# Shaping an antibody interface against a head-tail adaptor protein

Our target is a bacterial head-tail adaptor protein, and our binder is an antibody Fv.

Target sequence: MYYLRPGNLYKDFVIEPLMAEKSTTGRAATKYDTESRQLLRGVLSDASPEVIERFSQNAHPVTHQIVQRGKPKAKDGDRLILENRAYYVEGVDPLGNLGLYTLYYVQQREDTHNGN

Starting design: VH: EVQLQESGPSLVKPSQTLSLTCSVTGDSDKKKLYSWIRKFPGNKLEYMGYILSSGETVYHPSLKSRISITRDTSKNQYYLQLNSVTTEDTATYYCARGTRGYWGQGTSVTVSS VL: DIVLTQSPATLSVTPGDSVSLSCRASQSVENFLHWYQQKSHESPRLLIKYADELVSGIPSRFSGSGSGTDFTLSINSVETEDFGMYFCQQDWSIYLTFGGGTKLEIK

Every structure and binding effect here comes from computation, not measurement. Heavy- and light-chain residues carry the prefixes H: and L:, and target residues carry none. Numbering runs sequentially along each chain.

The starting design sits over the target loop spanning T34 to R37. H:K32 and H:R100 form salt bridges with E35, while H:L33 and H:T99 hydrogen-bond to it. CDR-H2 lies along R37, Q38 and L39 and reaches K73. The light chain covers K31, T34, R79 and the turn around E83 and N84. Each step mutates the running best and is compared with it.

## Step 1: H:R100K

Once H:R100K is adopted, the binder is predicted to bind the target about as before. In CDR-H3, lysine keeps arginine's salt bridge and backbone hydrogen bond to E35 but gives up a hydrogen bond to T34. Either positive side chain seems adequate beside this glutamate. The starting design remains the running best.

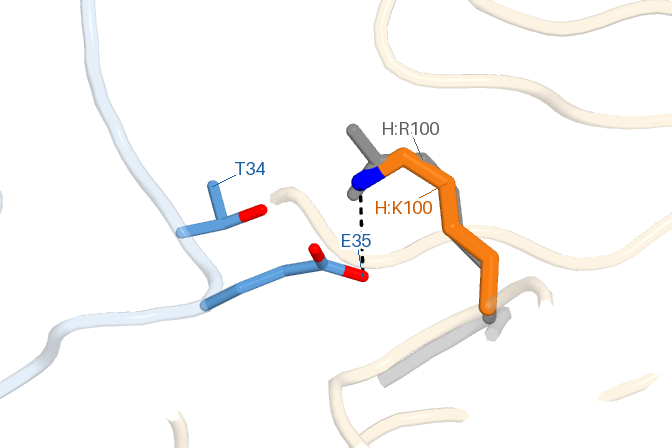
H:R100K beside T34 and E35, with the old side chain gray, the new one orange and target residues blue. These views use one predicted model apiece and draw its polar contacts as dashes; only those that persist from model to model count as bonds in the text.

## Step 2: H:L52W + L:I94L

This pair is thought to leave the binder far less able to bind the target. Originally, H:L52 rests against R37, Q38 and L39, and L:I94 against V14 and E83. The variant has no reliable placement, so its contacts are unknown. Tryptophan may be too bulky for CDR-H2, but we cannot separate the two mutations. Neither is kept.

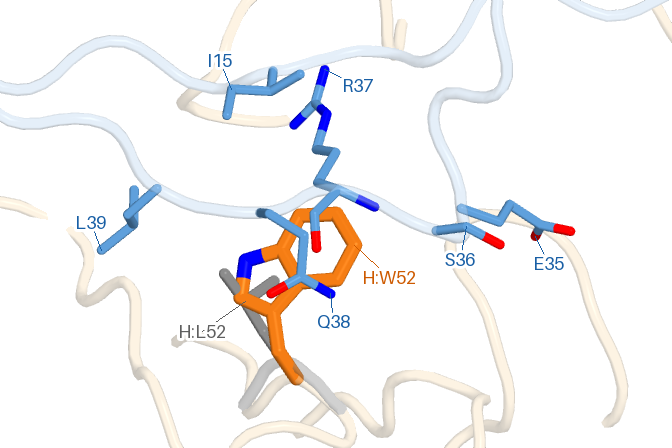
H:L52W near R37, Q38 and L39, with the variant laid onto the earlier design's pose.

## Step 3: H:E56D

All told, H:E56D is predicted to bind about as strongly as the running best. The shorter acid in CDR-H2 still touches L39 but loses its salt bridge to K73, and H:V58 slips off L39. These contacts apparently contribute little. Glutamate stays.

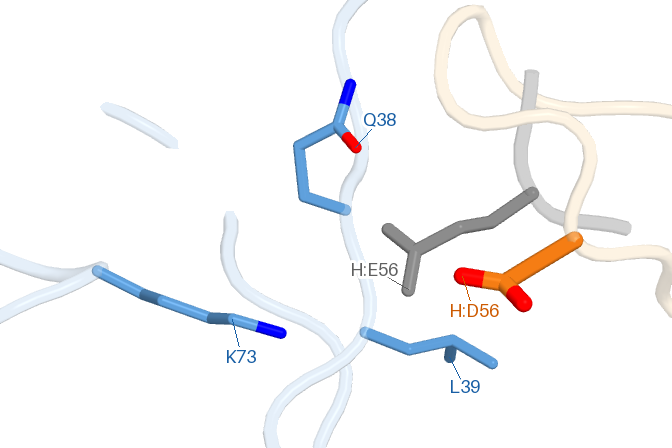
H:E56D with Q38, L39 and K73.

## Step 4: H:R100E + H:G101A

With these mutations, the binder is expected to hold the target far more loosely, and no dependable pose emerges. H:R100 had paired with E35, which H:G101 only grazed. Placing an acid beside E35 plausibly turns attraction into repulsion, although replacing glycine could also strain CDR-H3. Both are dropped.

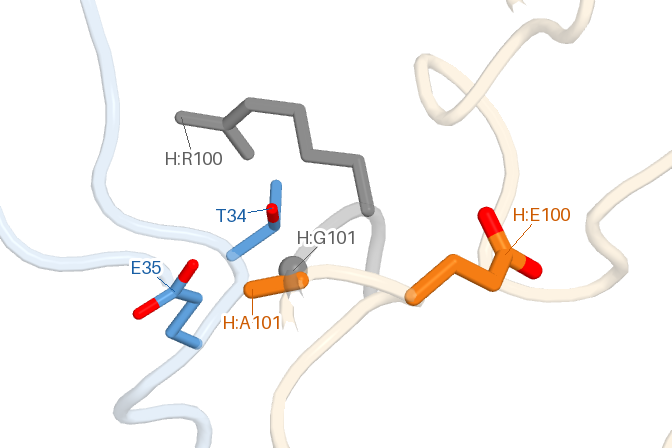
H:R100E + H:G101A beside T34 and E35.

## Step 5: L:D91V

The L:D91V variant is thought to be about as able to bind the target. In CDR-L3, valine keeps aspartate's contact with T34 and its backbone hydrogen bond to R37, but cannot hydrogen-bond to T34 through its side chain. H:K32 also loses its salt bridge, and H:R100 its hydrogen bonds. The contacts do not explain why this costs so little. Aspartate stays.

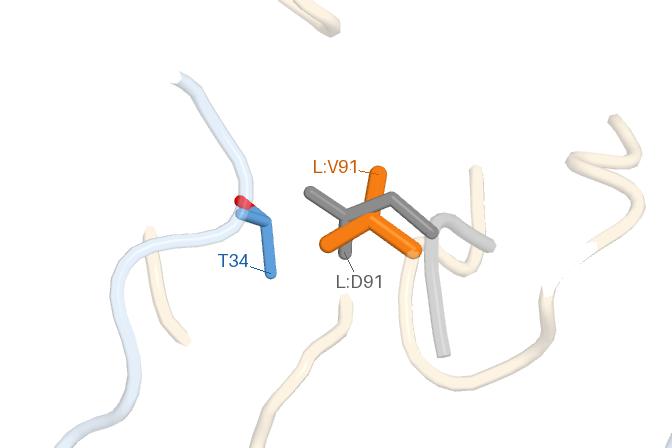
L:D91V next to T34.

## Step 6: H:S54H + H:G98L

Overall, this variant is predicted to bind far more weakly, and it cannot be placed with confidence. H:S54 in CDR-H2 had no lasting target contact, and H:G98 in CDR-H3 only brushed E35. Both replacements add bulk, so crowding or a distorted loop is plausible, though we cannot say at which site. The running best is unchanged.

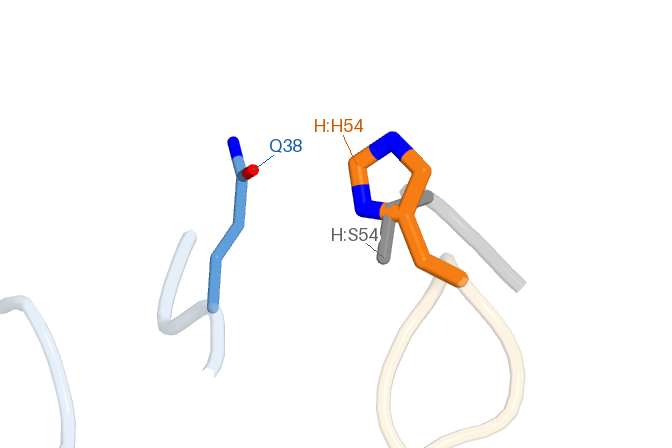
H:S54H near Q38.

## Step 7: L:F32Y

Once L:F32Y is adopted, the binder is predicted to bind more tightly. The CDR-L1 ring still lies against T34 and R79, and tyrosine adds a hydrogen bond to the backbone of the target's Y32. The added hydroxyl probably accounts for the gain, supplying a polar contact without disturbing the ring's fit.

Elsewhere, L:I94 gains a backbone hydrogen bond with E83, while the H:E56–K73, H:V58–L39 and L:W92–I81 contacts lapse. This becomes the running best.

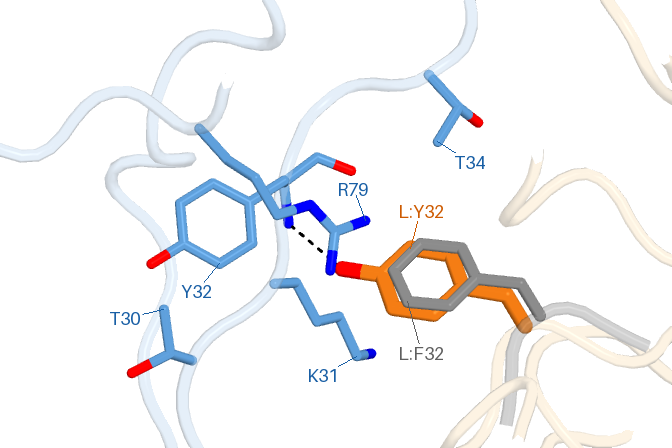
L:F32Y among the target's K31, Y32, T34 and R79.

## Step 8: H:L52T + H:S54N

This pair is thought to leave the binder better able to bind the target. Threonine gives up leucine's contact with L39, stays against R37 and Q38, and hydrogen-bonds to Q38. Asparagine bonds to Q38 too, where serine hardly reached it. H:E56 regains K73 and bonds to the L39 backbone, and H:V58 returns to L39.

Compact polar side chains appear to suit this glutamine-bearing strand, though the credit belongs to the pair. Both are carried forward.

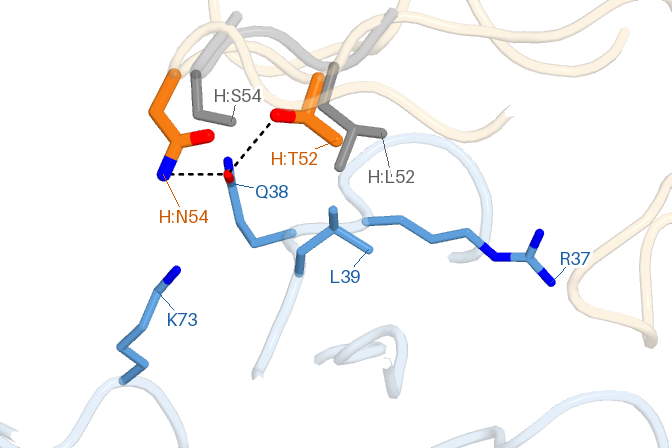
H:L52T + H:S54N along R37, Q38, L39 and K73.

## Step 9: H:R100K + L:W92F + L:I94A

All told, this variant is predicted to bind more strongly. H:K100 keeps the E35 salt bridge and loses the bond to T34. In CDR-L3, phenylalanine leaves tryptophan's partners I81, N84 and R85, keeps A86 and picks up R79. Alanine releases V14 but retains the backbone bond with E83.

L:I2 now meets N84 and L:E30 bonds to Y88, while CDR-H2 loses its hydrogen bonds to Q38. Since H:R100K alone changed little, a slimmer CDR-L3 may be settling better against the target. All three enter the running best.

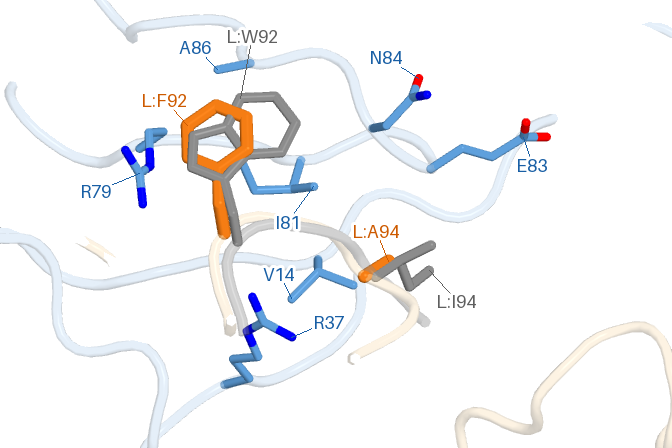
L:W92F + L:I94A with V14, R79, E83, N84 and A86.

## Step 10: H:G98L + L:D91G + L:F92S

With these mutations in place, the binder is expected to bind more loosely. Glycine at L:91 abandons T34, and serine at L:92 only skims the target where phenylalanine covered R79 and A86. H:L98 finds no stable partner. H:R97 gains a salt bridge to E35, but H:K32 loses its own, and H:T99 and H:K100 lose their backbone bonds there. Lost CDR-L3 packing and a looser hold on E35 could both contribute. None is kept.

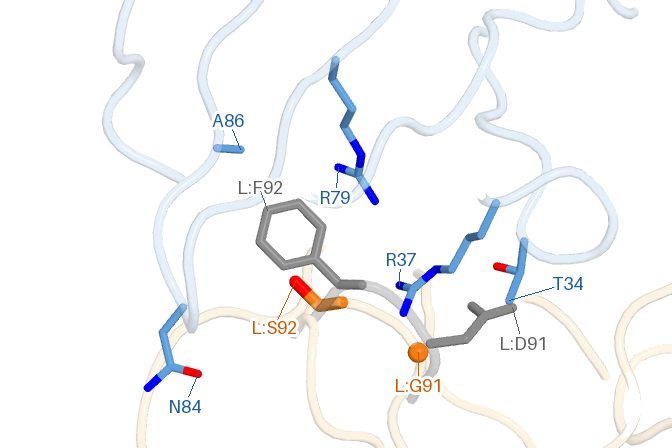
L:D91G + L:F92S near T34, R37, R79 and A86.

## Step 11: H:G98H + L:Y32W + L:Y95N

This combination is thought to leave the binder far less able to bind the target. Tryptophan spreads onto E16 and the target's Y32 but loses tyrosine's hydrogen bond. Asparagine at L:95 lets go of E83, and H:H98 makes no steady contact. H:K32 and the H:L33 backbone lose their hold on E35, despite new H:R97–E35 and L:D91–R37 salt bridges.

Every variant replacing H:G98 has fared poorly, suggesting that glycine matters, though other mutations accompanied each. The running best stands.

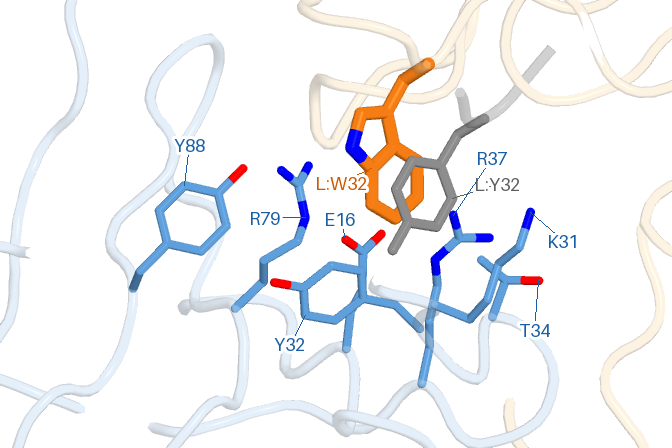
L:Y32W among the target's E16, Y32, T34 and R79.

## Step 12: H:K32R + L:Y32W

On balance, this variant is predicted to bind more weakly. Arginine in CDR-H1 touches E35 without reproducing lysine's salt bridge, and H:T99 and H:K100 each lose some contact with E35. Tryptophan covers more of the target, including K31, but again lacks the bond to the backbone of Y32. Extra surface seems a poor exchange for well-placed polar contacts, although either mutation could be responsible. Both are discarded.

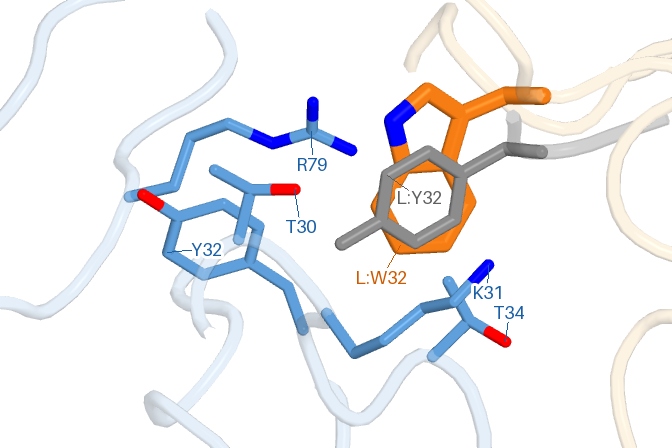
L:Y32W beside the target's K31, Y32, T34 and R79.

## Step 13: L:Y32F + L:A94I

Once these two reversions are adopted, the binder is predicted to bind more loosely. Phenylalanine keeps the ring against T34 and R79 but loses the bond to the target's Y32. Isoleucine regains V14 and adds a backbone bond to R37, and H:N54 bonds to Q38 again. Step 7 makes the missing hydroxyl a likely cause, though isoleucine may contribute. Tyrosine and alanine stay.

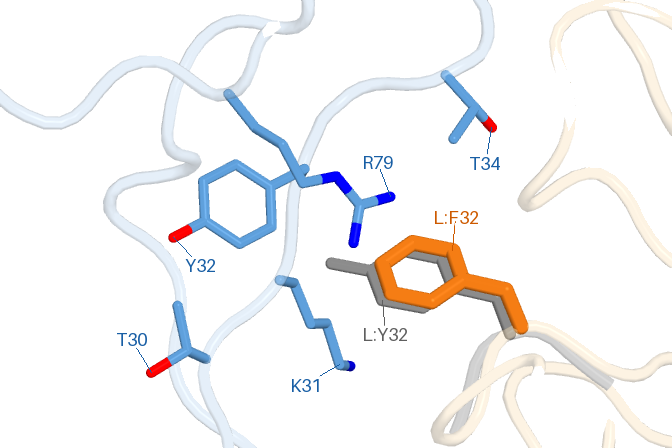
L:Y32F with the target's K31, Y32, T34 and R79.

## Step 14: H:E56D + L:N31D + L:F92W

This variant is thought to be about as able to bind as the running best. H:D56 again loses K73. L:D31, replacing an unengaged asparagine in CDR-L1, forms a salt bridge with K31, but L:E53 loses its bridge to the same lysine. Tryptophan trades R79 for I81, N84 and R85, and CDR-H2 recovers its bonds to Q38. These exchanges may simply cancel, and none is retained.

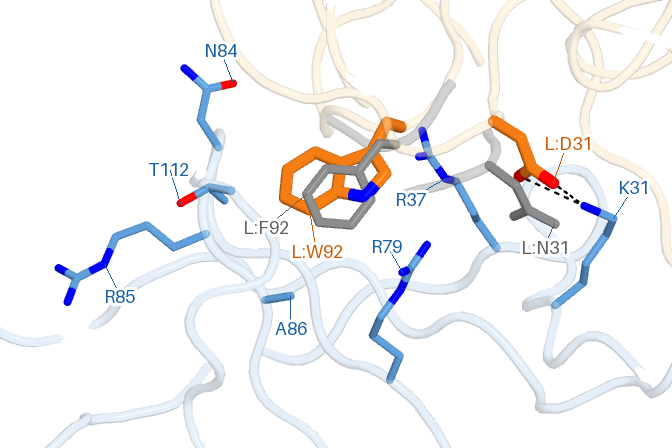
L:F92W + L:N31D near K31, R79, N84, R85 and A86.

## Step 15: L:S28I

All told, L:S28I is predicted to bind about as strongly as before. Serine in CDR-L1 only grazes D111 and T112, whereas isoleucine leans against D111 and H113. This polar stretch near the target's C-terminus probably offers a hydrophobic side chain little reward. Serine stays.

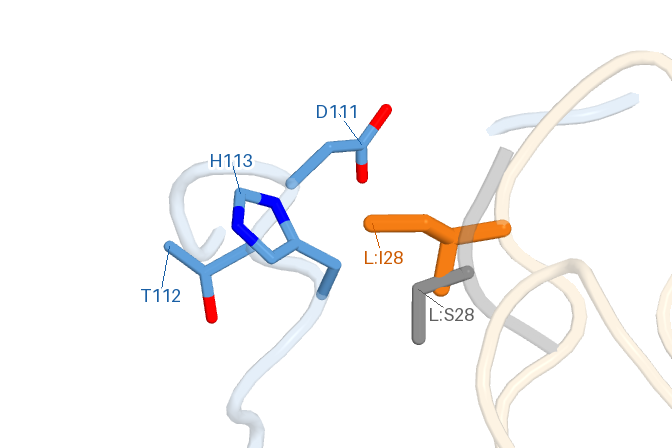
L:S28I beside D111, T112 and H113.

## Step 16: L:F92W

With L:F92W alone, predicted binding is essentially unchanged. Tryptophan keeps A86 and the backbone bond to R37, exchanging R79 for N84 and R85. The L:I2–N84, L:E30–Y88 and L:Y32–R79 contacts disappear, and L:E30 sits near the like-charged D111.

Either aromatic ring evidently serves. This points to L:I94A as the likeliest source of the gain in step 9, although it was never tested alone. Phenylalanine stays.

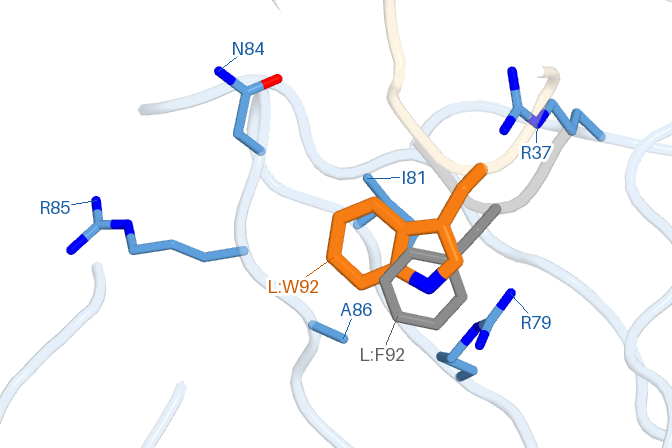
L:F92W among R37, R79, N84, R85 and A86.

## Step 17: H:V58L

The H:V58L variant is thought to leave the binder about as able to bind the target. Valine in CDR-H2 rests on L39, while the longer leucine only brushes D12, V14 and L39. H:Y50 and H:T52 lose R37 as H:T52, H:S53 and H:N54 gain hydrogen bonds to Q38. The loop seems to shift between comparable arrangements. Valine stays.

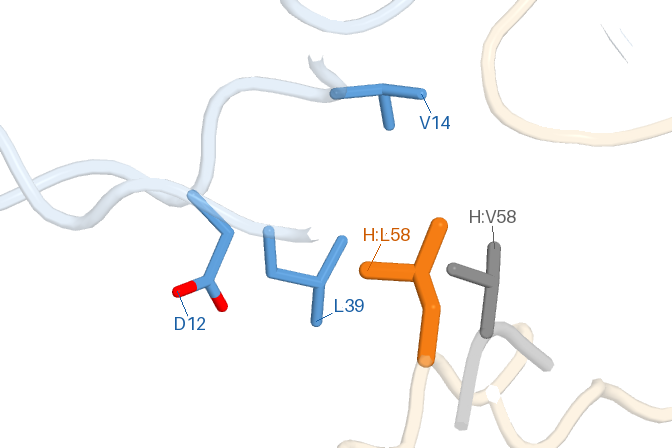
H:V58L near D12, V14 and L39.

## What this target wants from a binder

The best design overall comes from step 9 and carries H:L52T + H:S54N + H:R100K + L:F32Y + L:W92F + L:I94A. It is predicted to bind far better than the starting design, with a confidently modelled interface.

Final design: VH: EVQLQESGPSLVKPSQTLSLTCSVTGDSDKKKLYSWIRKFPGNKLEYMGYITSNGETVYHPSLKSRISITRDTSKNQYYLQLNSVTTEDTATYYCARGTKGYWGQGTSVTVSS VL: DIVLTQSPATLSVTPGDSVSLSCRASQSVENYLHWYQQKSHESPRLLIKYADELVSGIPSRFSGSGSGTDFTLSINSVETEDFGMYFCQQDFSAYLTFGGGTKLEIK

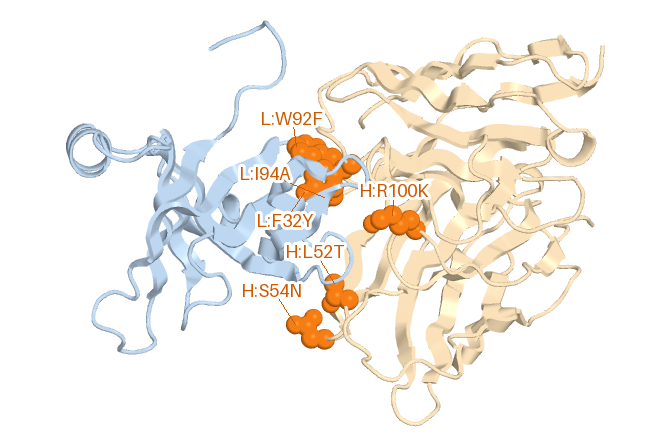
The whole final complex, with the target pale blue, the binder pale orange and side chains that differ from the start as orange spheres.

The predictions favor surrounding E35 with positive charge and hydrogen bonds: lysine at H:32, lysine or arginine at H:100, and support from H:L33 and H:T99. Along R37 and Q38, they favor compact polar residues at H:52 and H:54, alongside H:Y50.

On the light chain, the clearest preference is tyrosine at L:32, which covers T34 and R79 while bonding to the target's backbone. The predictions also favor an aromatic ring at L:92 over A86 and, less certainly, a small residue at L:94 beside E83. L:91 accepts aspartate or valine against T34, and the substitutions tried at H:56, H:58 and L:28 make little difference.

The changes to avoid are an acid at H:100, bulk at H:52, H:54 or H:98, tryptophan at L:32, and stripping the side chains from L:91 and L:92. Each appeared only in combination with other mutations, so these cautions are inferences.